The target is a MarR family transcriptional regulator from Streptomyces, or possibly one domain of it.

Target sequence: MSIEPLKLRSDTGEPYLLAVPHRPITDSRLSAADVGVYMRCRWLGEICAPYGDLDWLIAELQMPPAETRASVRRLVELGYLDTAGPVEIEAITAQDIAARVRDAIEATMDELTPAERTAAARLADLVDRRRDRALEAALDAQIGRGHGLQ

The starting design is a 94-residue minibinder: MKNPRAREILREGKEKLEEIAEELEEASEEEREELKEEVKEVKDDVKERVSEVAKETEDKEDRIFLDFAFEILAFPGFSVKILKRIFDALAELL

Structure prediction before any mutation:
Amino acid sequence: MSIEPLKLRSDTGEPYLLAVPHRPITDSRLSAADVGVYMRCRWLGEICAPYGDLDWLIAELQMPPAETRASVRRLVELGYLDTAGPVEIEAITAQDIAARVRDAIEATMDELTPAERTAAARLADLVDRRRDRALEAALDAQIGRGHGLQ
Amino acid sequence: MKNPRAREILREGKEKLEEIAEELEEASEEEREELKEEVKEVKDDVKERVSEVAKETEDKEDRIFLDFAFEILAFPGFSVKILKRIFDALAELL
């Protein structure tokens, strides 16, 4: 019959806290499942990467795939999630390639001749500059769009 | 896997470079110059085949990746050791 009074357990001492906008939580257009999907997307973006493709996100959420796809689509339609556009995809691609090229160069550095080290340094510079340009463009696009989540 | 054809081209190139690297361990000075030219031929072949796949690809994500990969593969002056690691790294991202 009656509901006992409830209170939240104190979060003092929790090692990790996730800050989220209140709007998806209070938006009546979203189901409880939609809000749960949003919270998991925020958590994965905080600890793994800012975003990935939709199939990767669905797999990482560990939820029913069909229902999760519907929730993600609704969140995108209502402006709580973005799909990666070309500029964000270029930034992700450039970061991935730059990390792998740097690892390859470092793994062989002691075996390279001076001429090969010069060529490797020039390649690293080319890759780093393309990465930096792509990240700068993605940041500019994000700032110009603004986010309505508050 | 985003582009299995490009991934296979890079893996085939890596396998050829591994064979050349084994031959280089026991090569004479004259054999080394021939093997270095073979490394360049493998690199140029992989570069051209990646370029052809990039031209045929409609997926914008794959096109962005393959265009960047082509730019890396156009760079001169690699030893067989670093080049095969680069092939492996690019294939793993595909």

The binder meets a largely helical stretch of the target with its third and fourth helices and the loop between them. Binder F65, F68, I72, F75, F78 and L90 cover a hydrophobic surface that includes target I97, L123, L126 and V127. Binder E71, K81 and E92 form salt bridges with target R130, E111 and R100, respectively. All structures and binding effects described here are computed predictions, and none has been measured.

What happens when I64K, F68Y, G77L and S79H are made together? The set is predicted to be tolerated, and the start remains the working design. K64 trades nonpolar contact with target E90 and T93 for a salt bridge to E90, while Y68 keeps the phenylalanine's neighbours. L77 reaches target A120, and H79 shifts from target E116 to L112. Binder F75 and F78 lose touch with target L126 and L123, which may offset the gains.

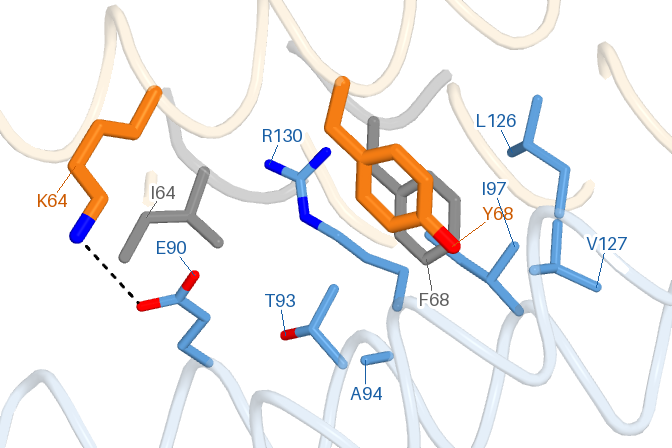
F68Y and I64K near target E90, T93, I97 and R130, with old side chains gray, new ones orange and target residues blue. In every panel, a dashed line is a polar contact in that particular model; only those that persist from model to model count as bonds in the text.

How does a candidate with I82N and L93M fare? It ranks worse. I82 rests against target T108, whereas N82 meets target M109 and hydrogen-bonds to E116. M93 keeps target R100 but exchanges D96 and I97 for V101. The new hydrogen bond may be poor compensation for losing hydrophobic side chain contact, though either replacement could be responsible.

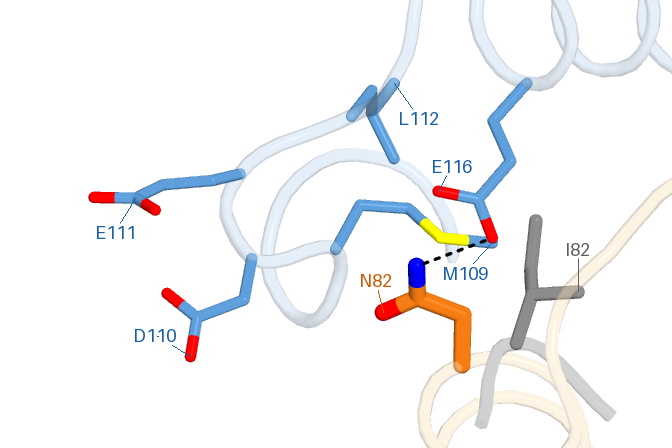
I82N near target M109, L112 and E116, with the old binder laid onto the new pose.

What do D67S, K81R, L90Y and E92W do? Computed binding goes down sharply. S67 gains a hydrogen bond to target R130, R81 keeps the bridge to target E111, and Y90 still touches target I97. W92, however, gives up the salt bridge with target R100 and finds no lasting partner. That loss and weaker contact along binder helix 3 are plausible causes.

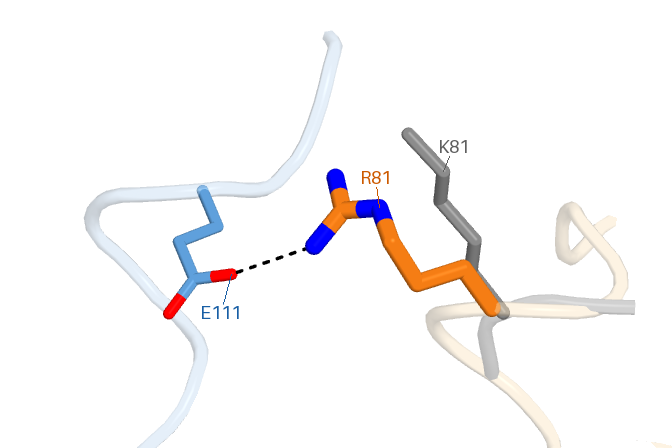
K81R beside target E111, with the old binder laid onto the new pose.

And the combination of E61I, F75V, I86L and L90M? It is predicted to be severely damaging, and the candidate cannot be placed reliably on the target. In the working design, E61 touches target I89, L90 touches target I97, and I86 is marginal. F75 spans target R122, L123 and L126, a patch that valine may be too short to cover.

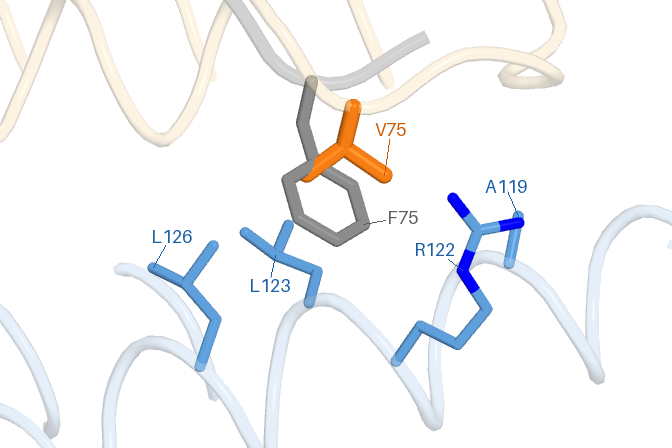
F75V with target A119, R122, L123 and L126.

Where does F65V with R85Y rank? Far worse, with no trustworthy binding arrangement. F65 ordinarily covers target T93 and I97, and R85 lies along target A104 and A107. Valine offers less surface, and a rigid tyrosine ring may fit poorly where a flexible arginine lies, but the effects cannot be separated.

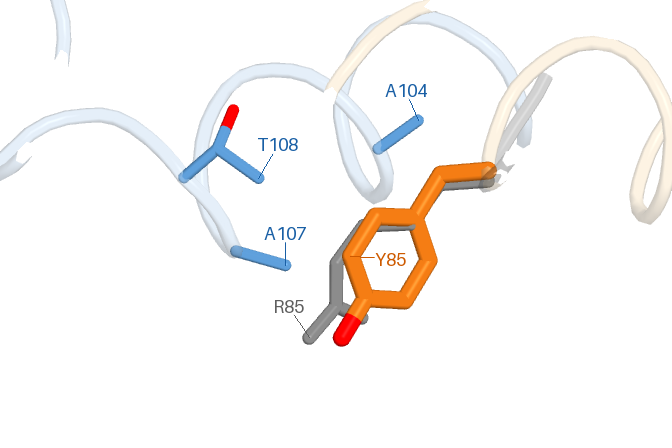
R85Y with target A104, A107 and T108.

What comes of K2R, I64V, F78L and S79A? They are predicted to be advantageous, and all four are carried into the working design. V64 keeps target E90 and T93, L78 keeps target L123, and A79 keeps target E116, while position 2 stays clear of the target. Binder K81 swaps its salt bridge with target E111 for a hydrogen bond to that residue's backbone, and binder I82 leaves target T108. Smaller side chains at 64 and 78 may settle more easily, but the contacts do not clearly explain the gain.

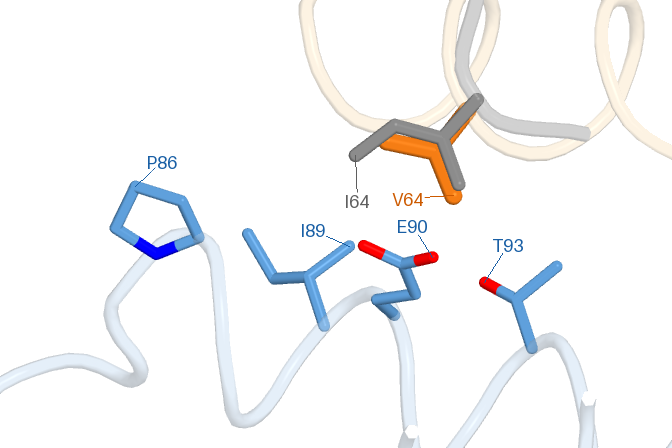
I64V with target P86, I89, E90 and T93.

How do F75Y and L90E affect the working design? Computed binding falls steeply, and the pose becomes uncertain. Tyrosine adds a hydroxyl to the ring lying against target R122, L123 and L126, and glutamate puts a charge where leucine meets target I97. Burying polar groups without partners is costly, which could account for the result.

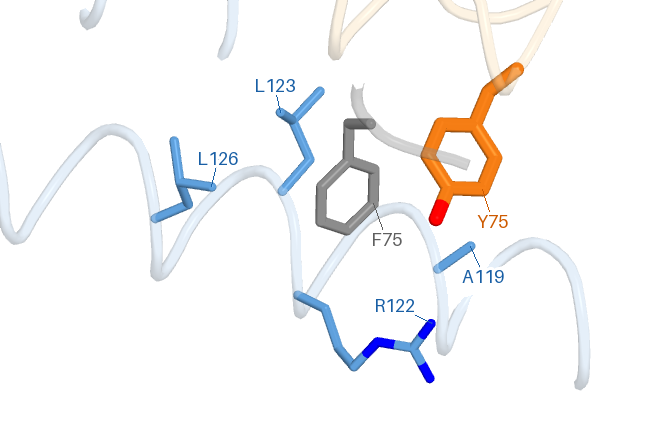
F75Y near target R122, L123 and L126, with the variant laid onto the earlier design's pose.

What about F65T with L93M? This pair is predicted to be tolerated, though it is not kept. T65 only grazes target T93 and I97, so the aromatic ring appears dispensable in this setting. M93 preserves the leucine's contacts with target D96, I97 and R100. That makes I82N the likelier culprit in the earlier pairing with L93M.

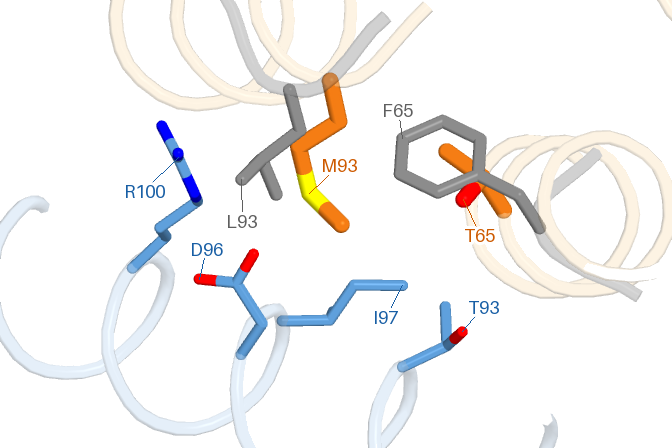
L93M and F65T with target T93, D96, I97 and R100.

How does F65S with L90F compare? The candidate ranks worse. S65 loses target I97 and scarcely reaches T93. F90 still meets target I97, but binder L93 loses target D96. Serine may leave too little cover here, or the larger ring at 90 may disturb its neighbours.

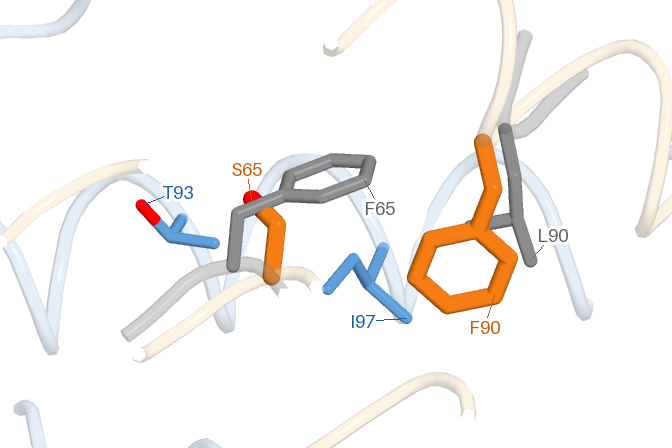
F65S and L90F with target T93 and I97.

What follows from E61V and K81Q? A large drop in computed binding, with no dependable model of the complex. E61 normally touches target I89, while K81 lies against target T108 and E111 and hydrogen-bonds to the E111 backbone. Glutamine removes a positive charge beside that glutamate, and valine is a poorer helix former than the residue it replaces. Either could matter.

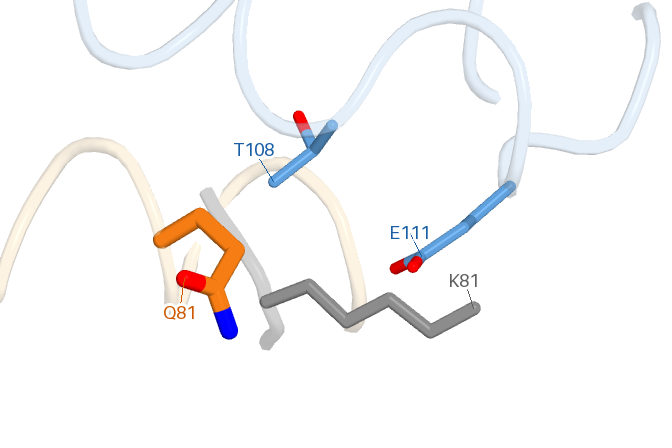
K81Q near target T108 and E111, with the variant laid onto the earlier design's pose.

What is the effect of F65Y, I72V, L78N and I82G? Together they are predicted to be highly damaging, leaving the binder's placement unresolved. The original side chains meet target T93 and I97, V127, L123 and L112, respectively. Each replacement is smaller or more polar, and glycine can also loosen helix 4, so a broad loss of hydrophobic fit is a reasonable inference.

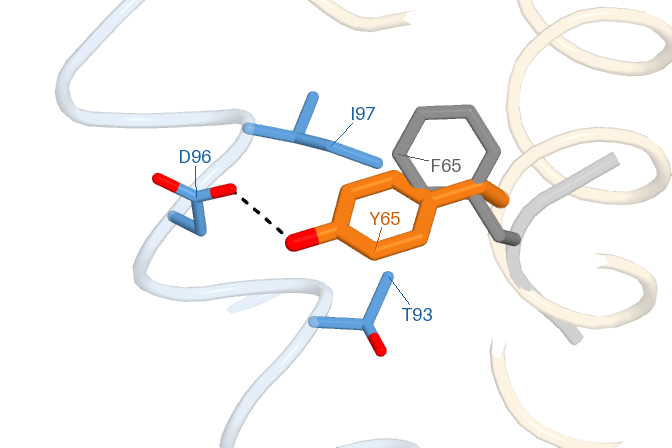
F65Y with target T93, D96 and I97.

Where do E71M, R85K, I86N and A89W lead? This candidate ranks far worse and yields no credible pose. Methionine cannot reproduce E71's salt bridge to target R130, and tryptophan may crowd target R100 where A89 sits. K85 shortens the side chain beside target A104 and A107, and N86 makes a hydrophobic position polar. No single cause can be picked out.

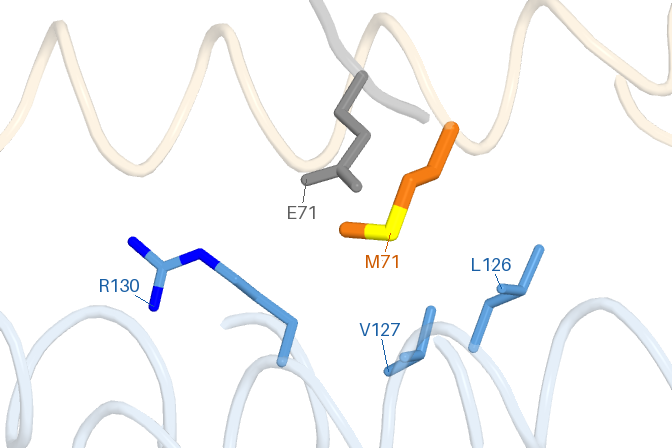
E71M with target L126, V127 and R130.

What if E61V is paired with F68S? Computed binding goes down heavily, and the docking is unreliable. F68 fills the space among target A94, I97, V127 and R130, which serine would leave largely empty. However, E61V, beside target I89, also appears in another much poorer candidate, so position 68 cannot take all the blame.

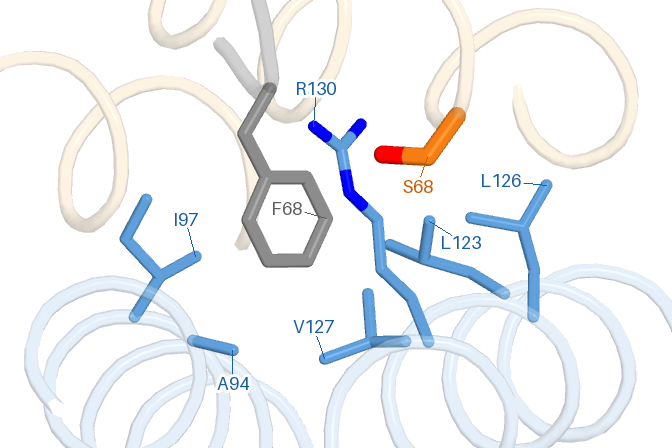
F68S near target A94, I97, V127 and R130, with the variant laid onto the earlier design's pose.

How do E61R and L82, made by the replacement I82L, perform together? The candidate ranks better and becomes the working design. R61 keeps the contact with target I89. Where I82 touches target L112, L82 nestles among target A104, I105 and A120. Binder L78 also gains target A119, and binder K81 regains its salt bridge with target E111. Leucine's shape may suit this hydrophobic recess, although the charge reversal at 61 could contribute too.

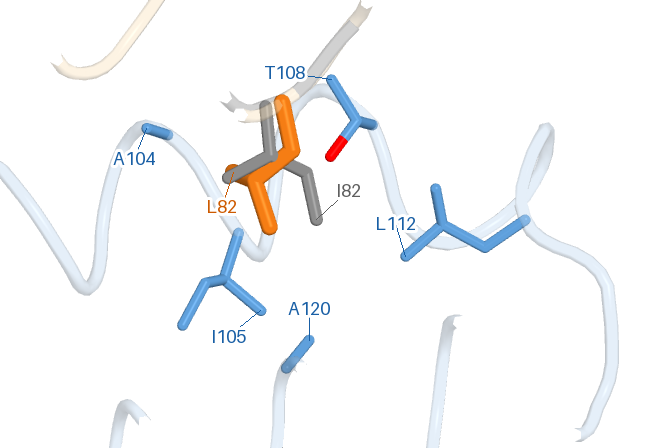
I82L with target A104, I105, L112 and A120.

What do F68M and L93M bring? Computed binding stays about level, and neither is kept. M68 holds target A94, I97 and R130 but lets go of V127, while M93 matches the leucine's contacts. Binder E71 loses target L126. A long, flexible hydrophobic side chain seems able to stand in for the ring at 68.

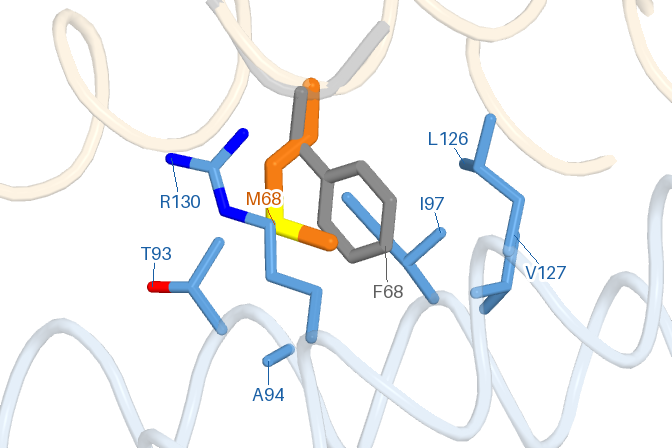
F68M with target A94, I97, V127 and R130.

What happens with R11E, F75L, A79S and L82I? They are predicted to be tolerated, leaving the working design unchanged. Position 11 has no steady target partner, and S79 stays beside target E116. L75 retains target L123 and L126 while losing R122. I82 keeps target A120 but trades A104 and I105 for L112. Since isoleucine returns here without a clear cost, the earlier gain cannot safely be credited to L82 alone.

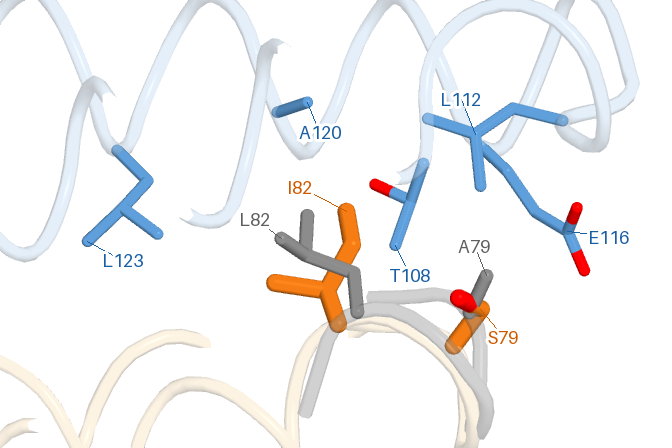
L82I and A79S near target L112, E116 and A120, with the old binder laid onto the new pose.

How does the design respond to L90K and L93A? It ranks far worse, with no convincing placement on the target. Both leucines touch target I97, and L93 also meets D96 and R100. Lysine brings a charge to that patch while alanine withdraws most of a side chain, probably spoiling the cover over target I97.

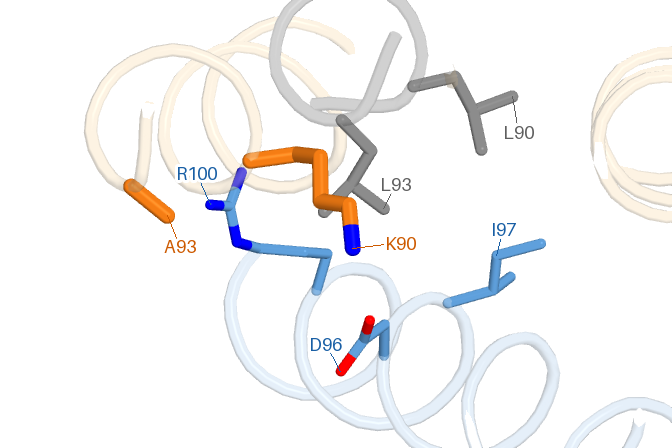
L90K and L93A near target D96, I97 and R100, with the variant laid onto the earlier design's pose.

What results from F65W, D67E, F68Q and L82H? The set is predicted to be very damaging, and the binder adopts a different pose. W65 moves from target T93 and I97 to a patch including V101, I105 and L123, with a hydrogen bond to T108. Q68 shifts to target R100 and A104, H82 moves to target L126, and E67 loses the aspartate's salt bridge with target R130. The tryptophan's extensive contacts apparently cannot make up for the original fit.

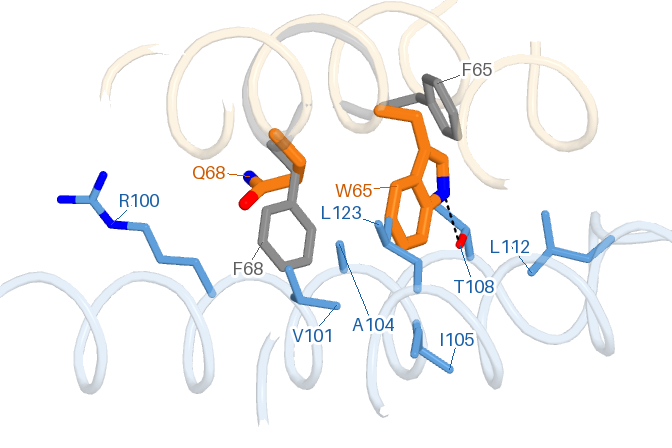
F65W and F68Q near target R100, V101, A104 and T108, with the old binder laid onto the new pose.

The best design overall carries K2R, E61R, I64V, F78L, S79A and I82L. It ranks far better than the start, and its interface is predicted with confidence.

Final sequence: MRNPRAREILREGKEKLEEIAEELEEASEEEREELKEEVKEVKDDVKERVSEVAKETEDKRDRVFLDFAFEILAFPGLAVKLLKRIFDALAELL

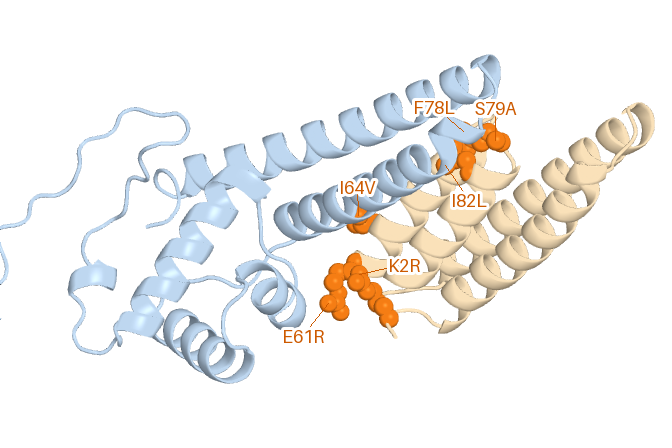
The final complex, with the target pale blue, the binder pale orange and the side chains that differ from the start as orange spheres.

What does this target want from a binder? The predictions favor a continuous hydrophobic face over target I97, L123, L126 and V127. Binder position 68 suits a large side chain such as phenylalanine, tyrosine or methionine, and 75 suits phenylalanine or leucine. Isoleucine at 72, leucine at 78, leucine or isoleucine at 82, leucine at 90 and leucine or methionine at 93 complete the face. Phenylalanine at 65 covers target T93 and I97, though threonine is tolerated there.

At the rim, the favored design pairs binder D67 and E71 with target R130, binder K81 with target E111, and binder E92 with target R100. It has arginines at 61 and 85 and small side chains at 64, 79 and 89. The predictions argue against charged or bulkier residues at 90, small or polar ones at 82, serine or glutamine at 68, valine or tyrosine at 75, and removing the rim's charged partners. Because replacements always come in groups, these preferences are inferences from combinations.